The target was a DUF2218 domain-containing protein from Xanthobacteraceae.

Target sequence (possibly a single domain): MLQARAVFPTSSGSRYLQQLCKHWSHKFTVEFTPETGRIALGNDRVCRLEATPEHLVMVAEAPDAEALEHLEGVIVRHVQRFAFRENLDAVSWSAPQRN

Starting nanobody, numbered sequentially along the chain: QVQLAESGGGLVQAGGSLRLSCAASGRGFKTEEMGWFRQAPGKERDFVAGIDFDEDEIYYADSVKGRFTITRDNYKNTLYLQMDSLKPEDTAVYYCKGAFLVADVDDFVFVWGQGTLVTVSS

Modelled complex:
């Protein structure tokens, strides 16, 4: 399992977390509160979310580097959808790390 | 693919009005949100007004509330921005932005128009 992490500076992190978790609850196994979220996308792919007043933390987990990079893109585009009015720039993902 | 085309920009005197249009074209997409952003010379591209099509909610930047009105024509897939009581600080290139859900894909695409220049003279 490989893992990567990115941070969106935003005061709306809880709103985006909840919007993403609700969006994916129709398709995947999702558990969330206003501050934490976990989405199991299948095939050993997981998205974890943590919201603070200053940030939204996103964590992607996948079985290999290609799956991880693809999942990173999917997560960012979904957050950018909900953060439409902030016009968030591209994020920097950490280097892949083994779990 | 989705394309956005803006029109309606121009030169106007302070206190005047303009109406911008943004037509969305293409197949195999669902509109999630559309809005207007603007970029004044030397500045970043800032949000002006938007419509969330899923929640049917309208948003305005504080600087334009009460002066600008955003509307849509779902039949024509067109977004409008009525700009009244224009001020010199409203001078900018105005961009239409759309967020679309592409059919048969659980993912989003973001599209910008080419921009339309609005110049407000004092």
């Amino acid at each position: 399992m490989l893992q990567a992490r990115a941070v969106f500076p935003t005061s709306s992190g809880s709103r985006y977390l909840q919007q993403l978790c609700k969006h994916w609850s129709h398709k995947f196994t999702v558990e969330f509160t206003p501050e934490t979220g976990r989405i199991a996308l299948g095939n050993d792919r997981v998205c974890r979310l943590e919201a603070t007043p200053e940030h939204l933390v996103m964590v992607a987990e996948a079985p290999d580097a290609e799956a991880l990079e693809h999942l990173e893109g999917v997560i960012v585009r979904h957050v950018q959808r909900f953060a439409f009015r902030e016009n968030l720039d591209a994020v920097s993902w950490s280097a892949p790390q083994r779990n | 693919q989705v394309q956005l085309a803006e029109s309606g920009g121009g030169l106007v005197q302070a206190g005047g009005s303009l109406r911008l249009s943004c037509a969305a074209s293409g197949r195999g997409f669902k509109t999630e949100e559309m809005g207007w952003f603007r970029q004044a010379p030397g500045k970043e591209r800032d949000f002006v007004a938007g419509i969330d099509f899923d929640e049917d909610e309208i948003y305005y930047a504080d600087s334009v509330k009460g002066r600008f009105t955003i509307t849509r024509d779902n039949y024509k897939n067109t977004l409008y921005l009525q700009m009244d009581s224009l001020k010199p600080e409203d001078t900018a290139v105005y961009y239409c932005k759309g967020a679309f859900l592409v059919a048969d894909v659980d993912d989003f695409v973001f599209v910008w128009g080419q921009g339309t220049l609005v110049t407000v003279s004092s």

All structures and outcomes here are model predictions, and none has been tested in an experiment.

## Variant 1

The binder's glutamate 32 (CDR1) and aspartate 106 (CDR3) were both swapped to serine. They had formed salt bridges with the target's Arg81 and Lys27, respectively. Carrying these swaps, the binder was predicted to bind far more weakly than the starting template. It could not be placed reliably on the target, perhaps because short, neutral serine cannot balance those positive charges.

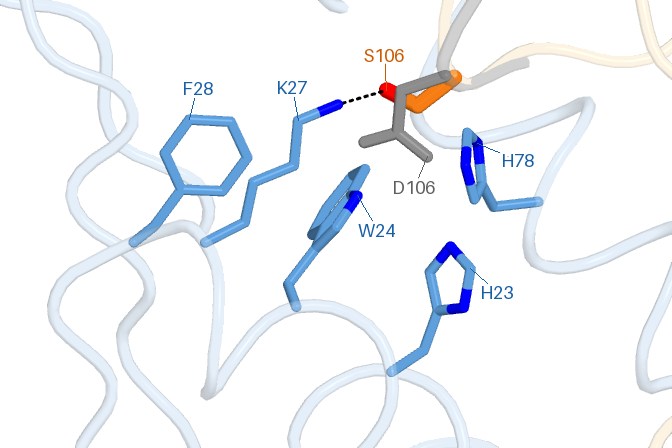
Aspartate 106 (old side chain, gray) to serine (new, orange), with the target's His23, Trp24, Lys27, Phe28 and His78 in blue. Each close-up shows one of several predicted models, with close polar atoms joined by dashes; a bond that most other predictions lack is treated as absent in the text.

## Variant 2

The swaps were aspartate 52 to asparagine in CDR2 and phenylalanine 108 to tryptophan in CDR3. Asp52 had paired with the target's Arg81, while Phe108 lay against its His23, His78 and Arg81. I'd call this a heavy loser for predicted binding. Asn52 lost the salt bridge, Trp108 kept His78 and Arg81, and the binder's Glu32 loosened its hold on Arg81. Lost charge, added bulk or both may have disturbed that site.

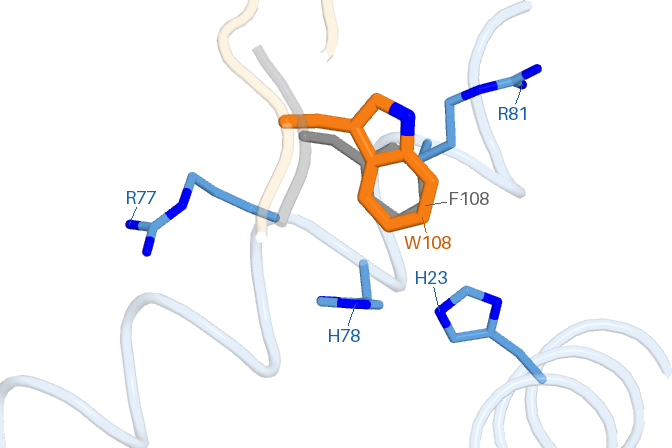
Phenylalanine 108 to tryptophan, with target His23, Arg77, His78 and Arg81.

## Variant 3

Next came glutamate 33 to alanine in CDR1 and phenylalanine 108 to tyrosine. Glu33 had bridged to the target's Arg81 and touched its Phe84; Phe108 met its His23, His78 and Arg81. The pair helped predicted binding and became the template. Ala33 kept Phe84, and Tyr108 kept His78 and Arg81. With the binder's Glu32 and Asp52 already serving Arg81, another acid beside a hydrophobic ring may have been a burden, though the tyrosine could also have contributed.

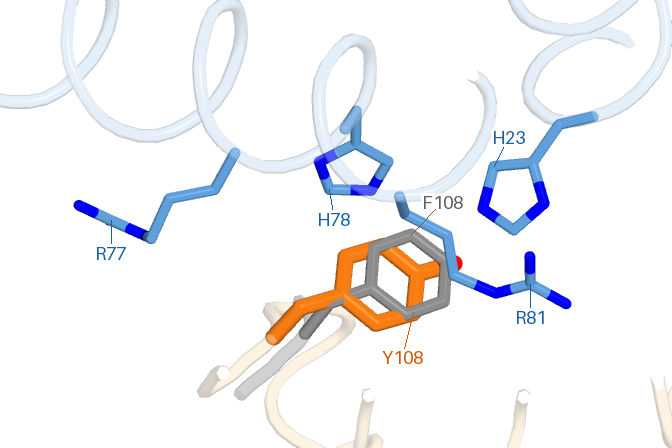
Phenylalanine 108 to tyrosine, with target His23, Arg77, His78 and Arg81.

## Variant 4

This variant changed glycine 35 to methionine, lysine 97 to phenylalanine and aspartate 106 to glutamine. Gly35 had grazed the target's Phe84, Lys97 had lain against it and hydrogen-bonded to its backbone, and Asp106 had paired with the target's Lys27. Relative to the template, modelled binding was severely impaired. No dependable complex emerged. Crowding around Phe84 and the loss of polar bonds were both plausible causes.

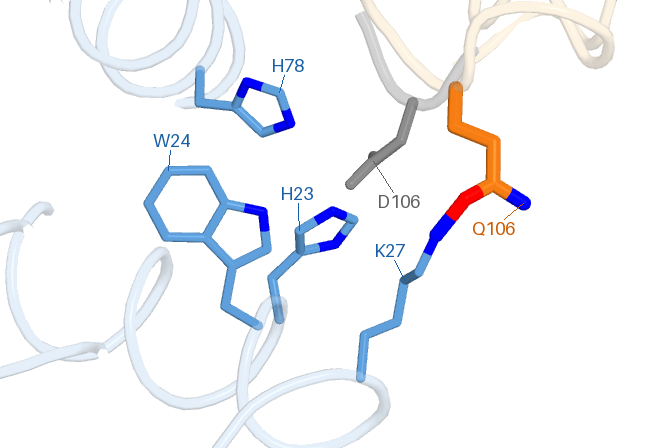
Aspartate 106 to glutamine, with target His23, Trp24, Lys27 and His78.

## Variant 5

I looked at aspartate 54 to valine in CDR2, with leucine 101 to lysine and valine 102 to isoleucine in CDR3. Only Asp54 had reached the target, brushing its Arg81. I'd call the set a winner for predicted binding, and it became the template. The new residues stayed just as peripheral, although the binder's Asp106 gained contact with the target's His23. A shift in loop shape was possible, but the contacts did not really explain the gain.

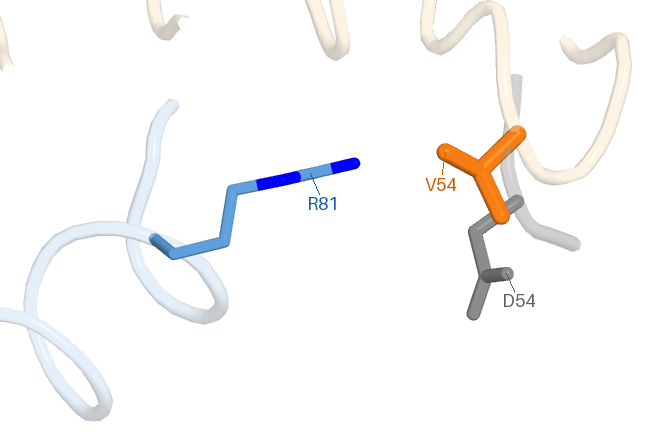
Aspartate 54 to valine, with target Arg81.

## Variant 6

The swaps were aspartate 52 to glutamate, tyrosine 108 to tryptophan and phenylalanine 110 to methionine. All three old residues had met the target's Arg81; Tyr108 also touched its His78, and Phe110 its Arg77 and Gln80. Together the swaps hurt predicted binding. Glu52 kept the salt bridge and Trp108 added the target's His23, but Met110 lost Arg77 and the binder's Glu32 again held Arg81 less closely. The larger residues at 52 and 108 may have fitted poorly around that arginine.

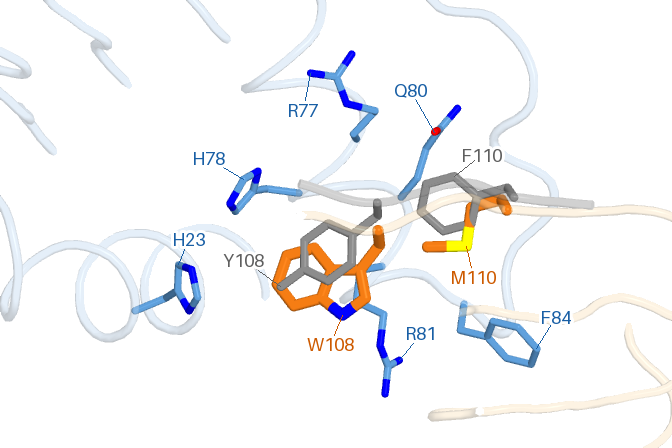
Tyrosine 108 to tryptophan and phenylalanine 110 to methionine, with target His23, Arg77, His78, Gln80, Arg81 and Phe84.

## Variant 7

This variant took lysine 30 to threonine, alanine 99 to isoleucine and phenylalanine 110 to glutamine. Lys30 had been free of the target, Ala99 touched its Phe84, and Phe110 covered its Arg77, Gln80 and Arg81. So altered, the binder was essentially unchanged in predicted binding, and the template stayed. Ile99 added Arg81. Gln110 kept Gln80 and hydrogen-bonded to the target's Asp89 and Leu88 backbone, perhaps offsetting the lost ring.

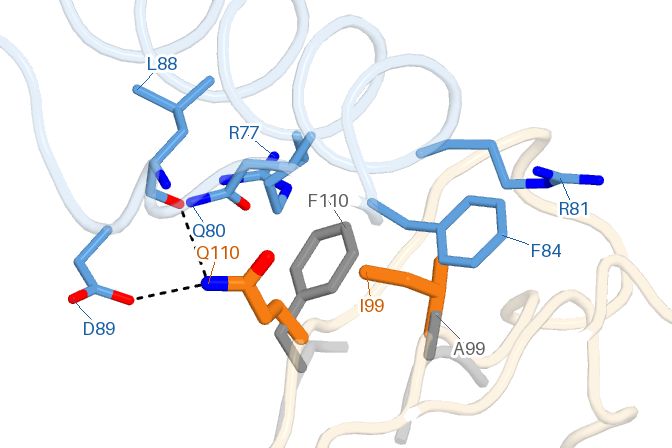
Phenylalanine 110 to glutamine and alanine 99 to isoleucine, with target Arg77, Gln80, Arg81, Phe84, Leu88 and Asp89.

## Variant 8

Here the swaps were alanine 33 to valine, methionine 34 to leucine and phenylalanine 100 to tyrosine. Ala33 had rested on the target's Phe84, Met34 skimmed it, and Phe100 had no lasting contact. I'd call these neutral for modelled binding. Val33 also reached the target's Arg81, while the binder's Glu32 and Lys97 lost hydrogen bonds. Gains and losses may have cancelled.

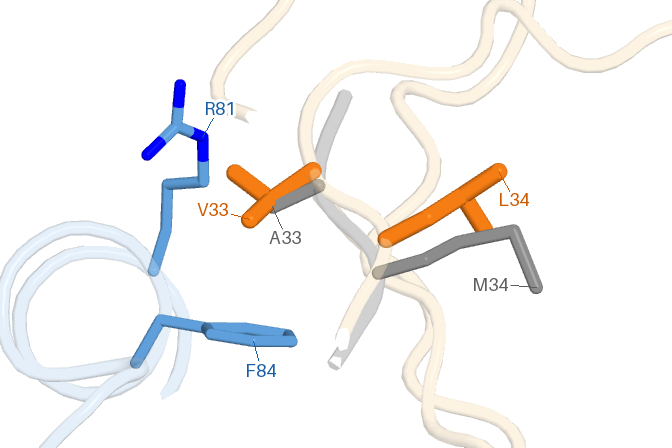
Alanine 33 to valine and methionine 34 to leucine, with target Arg81 and Phe84.

## Variant 9

Alanine 99 to isoleucine returned, now with phenylalanine 29 to tyrosine. Ala99 had touched the target's Phe84, while Phe29 lay outside the interface. This pair reduced predicted binding. Ile99 reached the target's Arg81, but the binder's Lys97 let go of Phe84 and Glu32 lost its backbone bond to Arg81. Isoleucine may have crowded its neighbors, though variant 7 had tolerated it in different company.

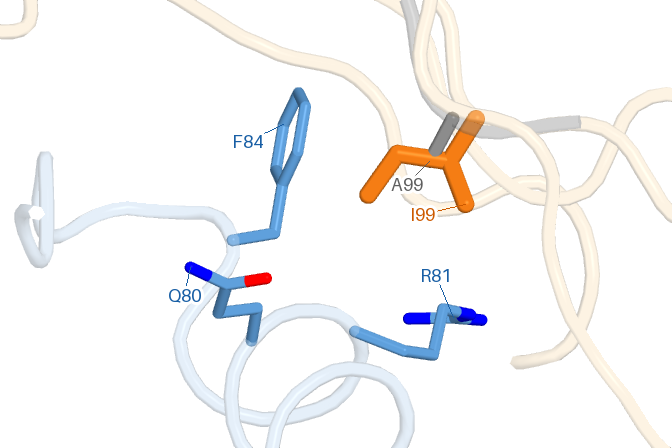
Alanine 99 to isoleucine, with target Gln80, Arg81 and Phe84.

## Variant 10

In CDR2, I examined glutamate 55 to lysine and aspartate 56 to glycine. Neither acid had held on to the target. With these swaps, computed binding matched the template's. The replacements also stayed clear, suggesting that charge mattered little at this edge of the loop.

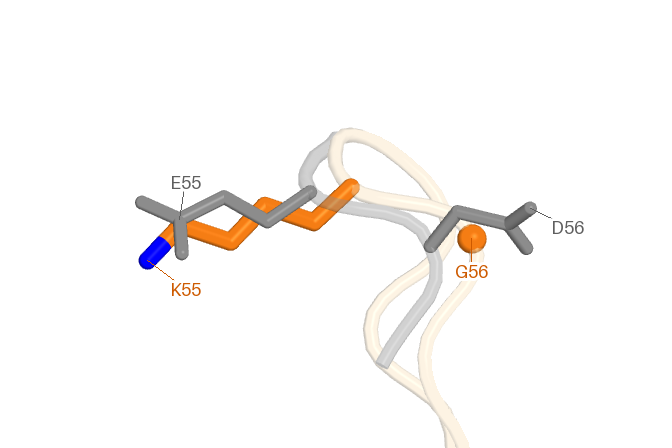
Glutamate 55 to lysine and aspartate 56 to glycine, with no target residue near enough to draw.

## Variant 11

The swaps were glutamate 32 to tyrosine and phenylalanine 110 to proline. Glu32 had gripped the target's Arg81 through charge and a backbone bond, and Phe110 had covered its Arg77, Gln80 and Arg81. I'd call this a severe loser for predicted binding. The model found no trustworthy arrangement. Tyrosine cannot form the salt bridge, and proline may have distorted CDR3.

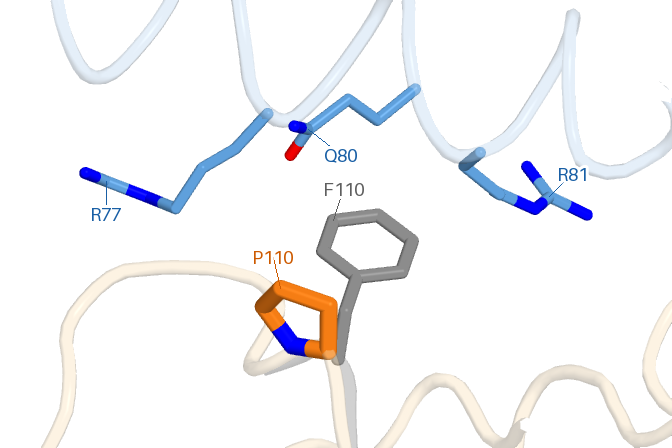
Phenylalanine 110 to proline, with target Arg77, Gln80 and Arg81.

## Variant 12

Next were glutamate 55 to lysine, alanine 103 to isoleucine and phenylalanine 110 to glutamine. Only Phe110 had engaged the target, at Arg77, Gln80 and Arg81. The set made no real difference to predicted binding. Lys55 brushed the target's Gln19, Ile103 stayed clear, and Gln110 touched Gln80 and hydrogen-bonded to its backbone. Again, polar bonding seemed able to stand in for the ring.

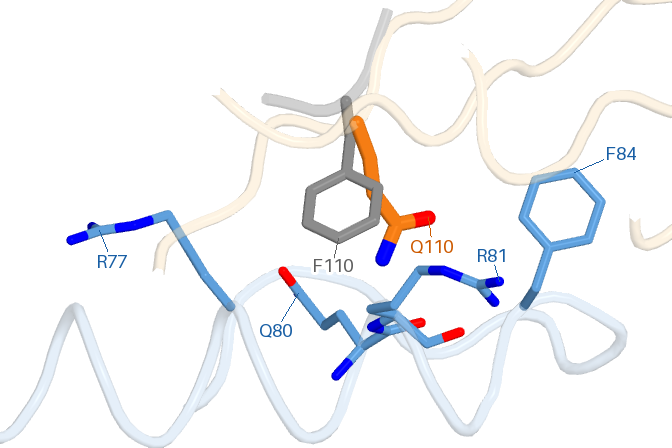
Phenylalanine 110 to glutamine, with target Arg77, Gln80, Arg81 and Phe84.

## Variant 13

This variant combined glycine 35 to lysine with tyrosine 108 to phenylalanine. Gly35 had skimmed the target's Phe84, and Tyr108 lay against its His78 and Arg81. Carrying both, the binder fell far below the template in expected binding. Phe108 kept those contacts, while Lys35 took over the bond from the binder's Lys97 to the Phe84 backbone. The binder's Arg45 also lost its bond to the target's Asn87. Since phenylalanine had served at 108 initially, I suspected crowding at 35.

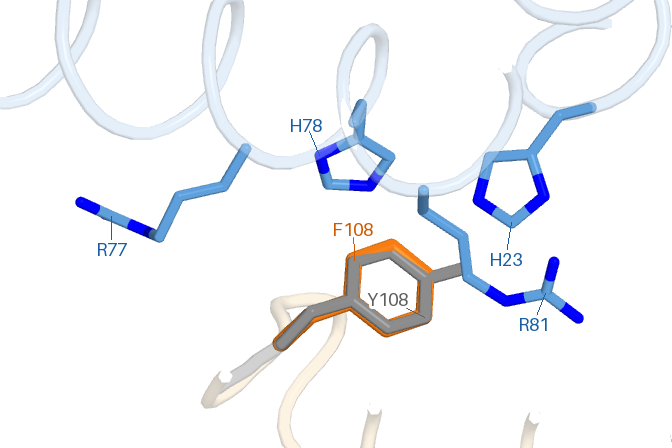
Tyrosine 108 to phenylalanine, with target His23, Arg77, His78 and Arg81.

## Variant 14

The swaps were glutamate 32 to isoleucine, alanine 33 to valine and aspartate 107 to leucine. Glu32 and Asp107 had formed salt bridges with the target's Arg81 and Arg77, and Ala33 had touched its Phe84. I'd call this a big loser for modelled binding. The binder docked differently, with Ile32, Val33 and Leu107 on the target's Gly73, Arg77 and Ser92, respectively. The lost acids had probably helped set its orientation.

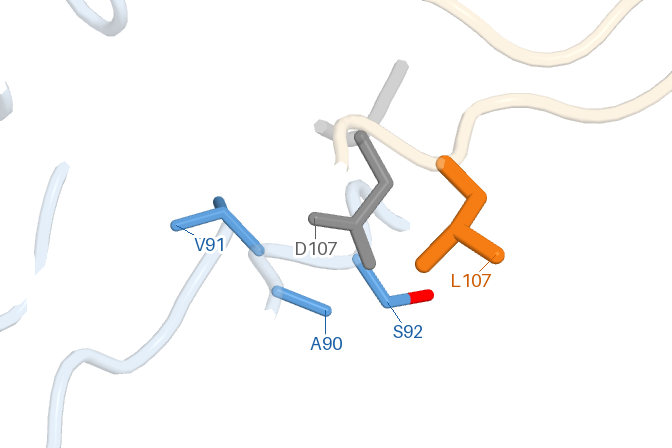
Aspartate 107 to leucine, with the old binder laid onto the new pose beside target Ala90, Val91 and Ser92.

## Variant 15

Here I considered glutamate 32 to aspartate, alanine 99 to aspartate and phenylalanine 110 to tyrosine. Glu32 had held the target's Arg81, Ala99 its Phe84, and Phe110 its Arg77, Gln80 and Arg81. These swaps hurt predicted binding badly. Asp32 kept the salt bridge without the backbone bond, and Tyr110 added hydrogen bonds to the target's backbone. However, Asp99 only grazed Phe84, and the binder's Lys97 lost it. A charge beside that hydrophobic ring may have been costly.

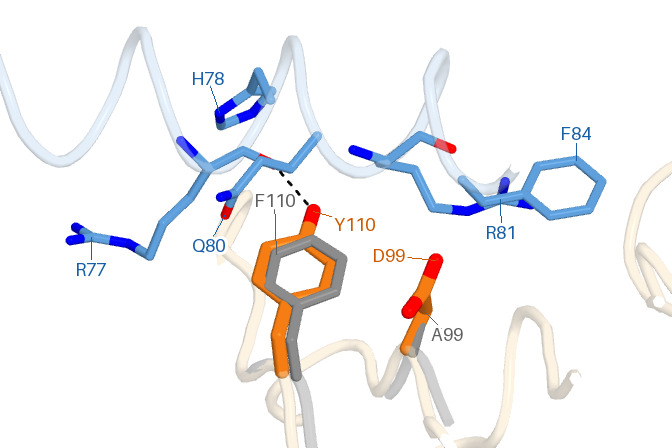
Phenylalanine 110 to tyrosine and alanine 99 to aspartate, with target Arg77, His78, Gln80, Arg81 and Phe84.

## Variant 16

This variant changed aspartate 107 to tyrosine and phenylalanine 110 to isoleucine. Asp107 had paired with the target's Arg77, which Phe110 touched along with Gln80 and Arg81. Against the template, predicted binding was impaired. Tyr107 still met Arg77 but without a salt bridge, and Ile110 kept only Gln80. Unlike glutamine, isoleucine had no side-chain hydrogen bonds to offer in compensation, so either swap could have contributed.

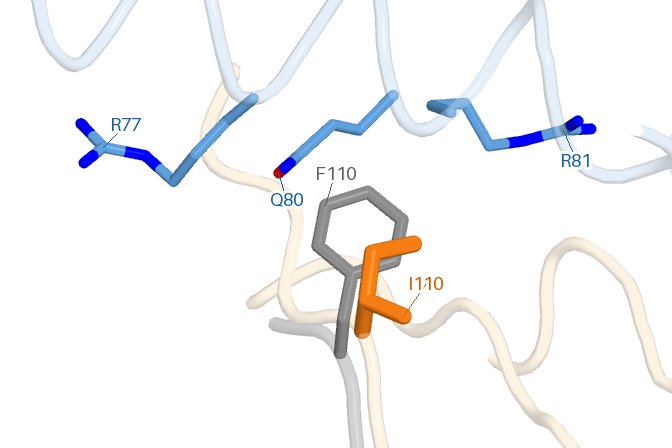
Phenylalanine 110 to isoleucine, with target Arg77, Gln80 and Arg81.

## Variant 17

The swaps were lysine 97 to tyrosine, tyrosine 108 to glutamate and phenylalanine 110 to leucine. Lys97 had bonded to the target's Phe84 backbone, while the two rings covered its Arg77, His78, Gln80 and Arg81. I'd call the trio a major loser for predicted binding. No convincing docking remained, plausibly because CDR3 lost its lysine anchor and broad aromatic surface together.

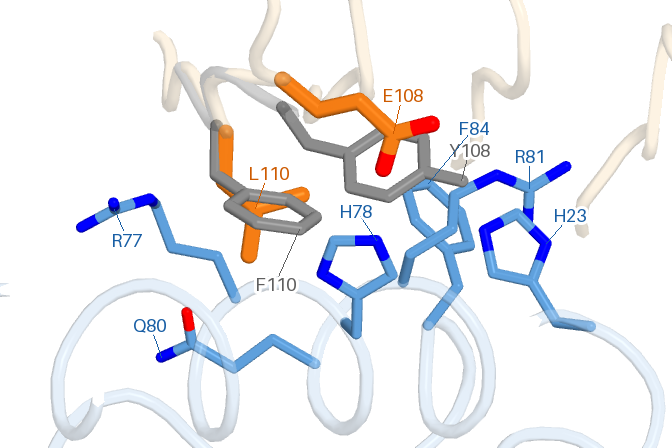
Tyrosine 108 to glutamate and phenylalanine 110 to leucine, laid onto the earlier design's pose, with target His23, Arg77, His78, Gln80, Arg81 and Phe84.

## Variant 18

I turned to valine 54 to isoleucine and tyrosine 108 to serine. Val54 had brushed the target's Arg81, and Tyr108 had rested against its His78 and Arg81. The pair sharply weakened predicted binding. Ile54 made no stable contact, and Ser108 hydrogen-bonded to Arg81 but left His78. Given how peripheral 54 was, the missing ring seemed the likelier cause.

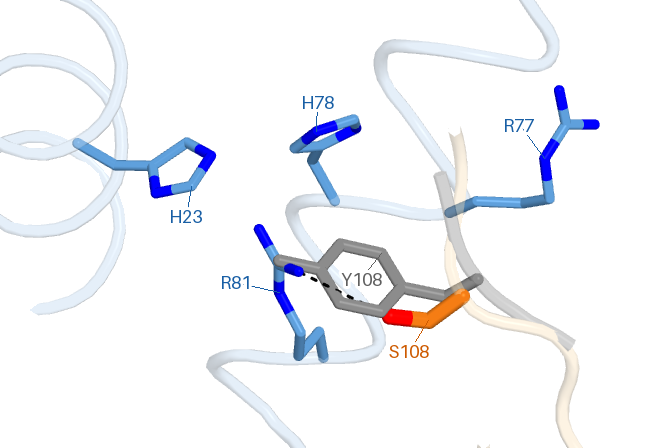
Tyrosine 108 to serine, with target His23, Arg77, His78 and Arg81.

## What the predictions favored

The best design was variant 5, which had a confidently modelled interface and better predicted binding than the start. It carried Ala33, Val54, Lys101, Ile102 and Tyr108.

Final sequence: QVQLAESGGGLVQAGGSLRLSCAASGRGFKTEAMGWFRQAPGKERDFVAGIDFVEDEIYYADSVKGRFTITRDNYKNTLYLQMDSLKPEDTAVYYCKGAFKIADVDDYVFVWGQGTLVTVSS

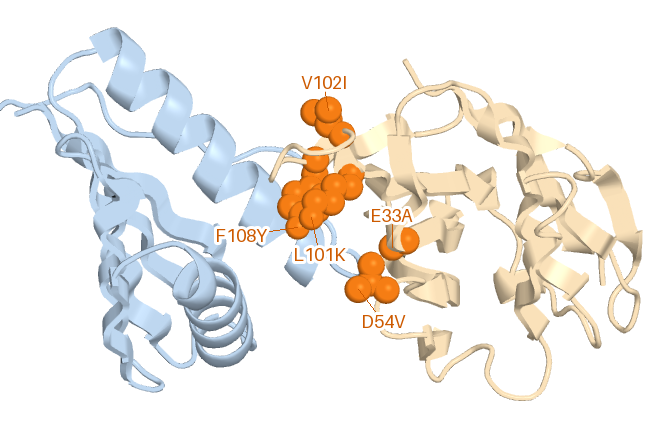
The final complex, with the target pale blue, the binder pale orange and side chains that differ from the start as orange spheres.

The predictions favored acids facing the target's helical arginines: binder Glu32 and Asp52 for Arg81, and Asp107 for Arg77. The binder's Asp106 ended up hydrogen-bonded to the target's His23, Trp24 and His78. Binder position 108 suited tyrosine or phenylalanine, lying against the target's His78 and Arg81, while 110 suited phenylalanine or hydrogen-bonding glutamine.

Around the target's Phe84, the models favored small, uncharged binder residues (Ala33 or valine, Gly35 and Ala99), with Lys97 bonding to the target's backbone. In the binder's framework, Phe37 and Phe47 joined CDR2's Tyr59 against the target's Arg85, and Arg45 held its Asn87 and Asp89. Binder positions 55 and 56 tolerated change.

Because swaps always came in groups, individual blame remained uncertain. Still, the predictions argued against removing the acids at binder positions 32, 52, 106 and 107, replacing Lys97 with a ring, enlarging 35, putting a charge at 99, or placing tryptophan or a non-aromatic residue at 108.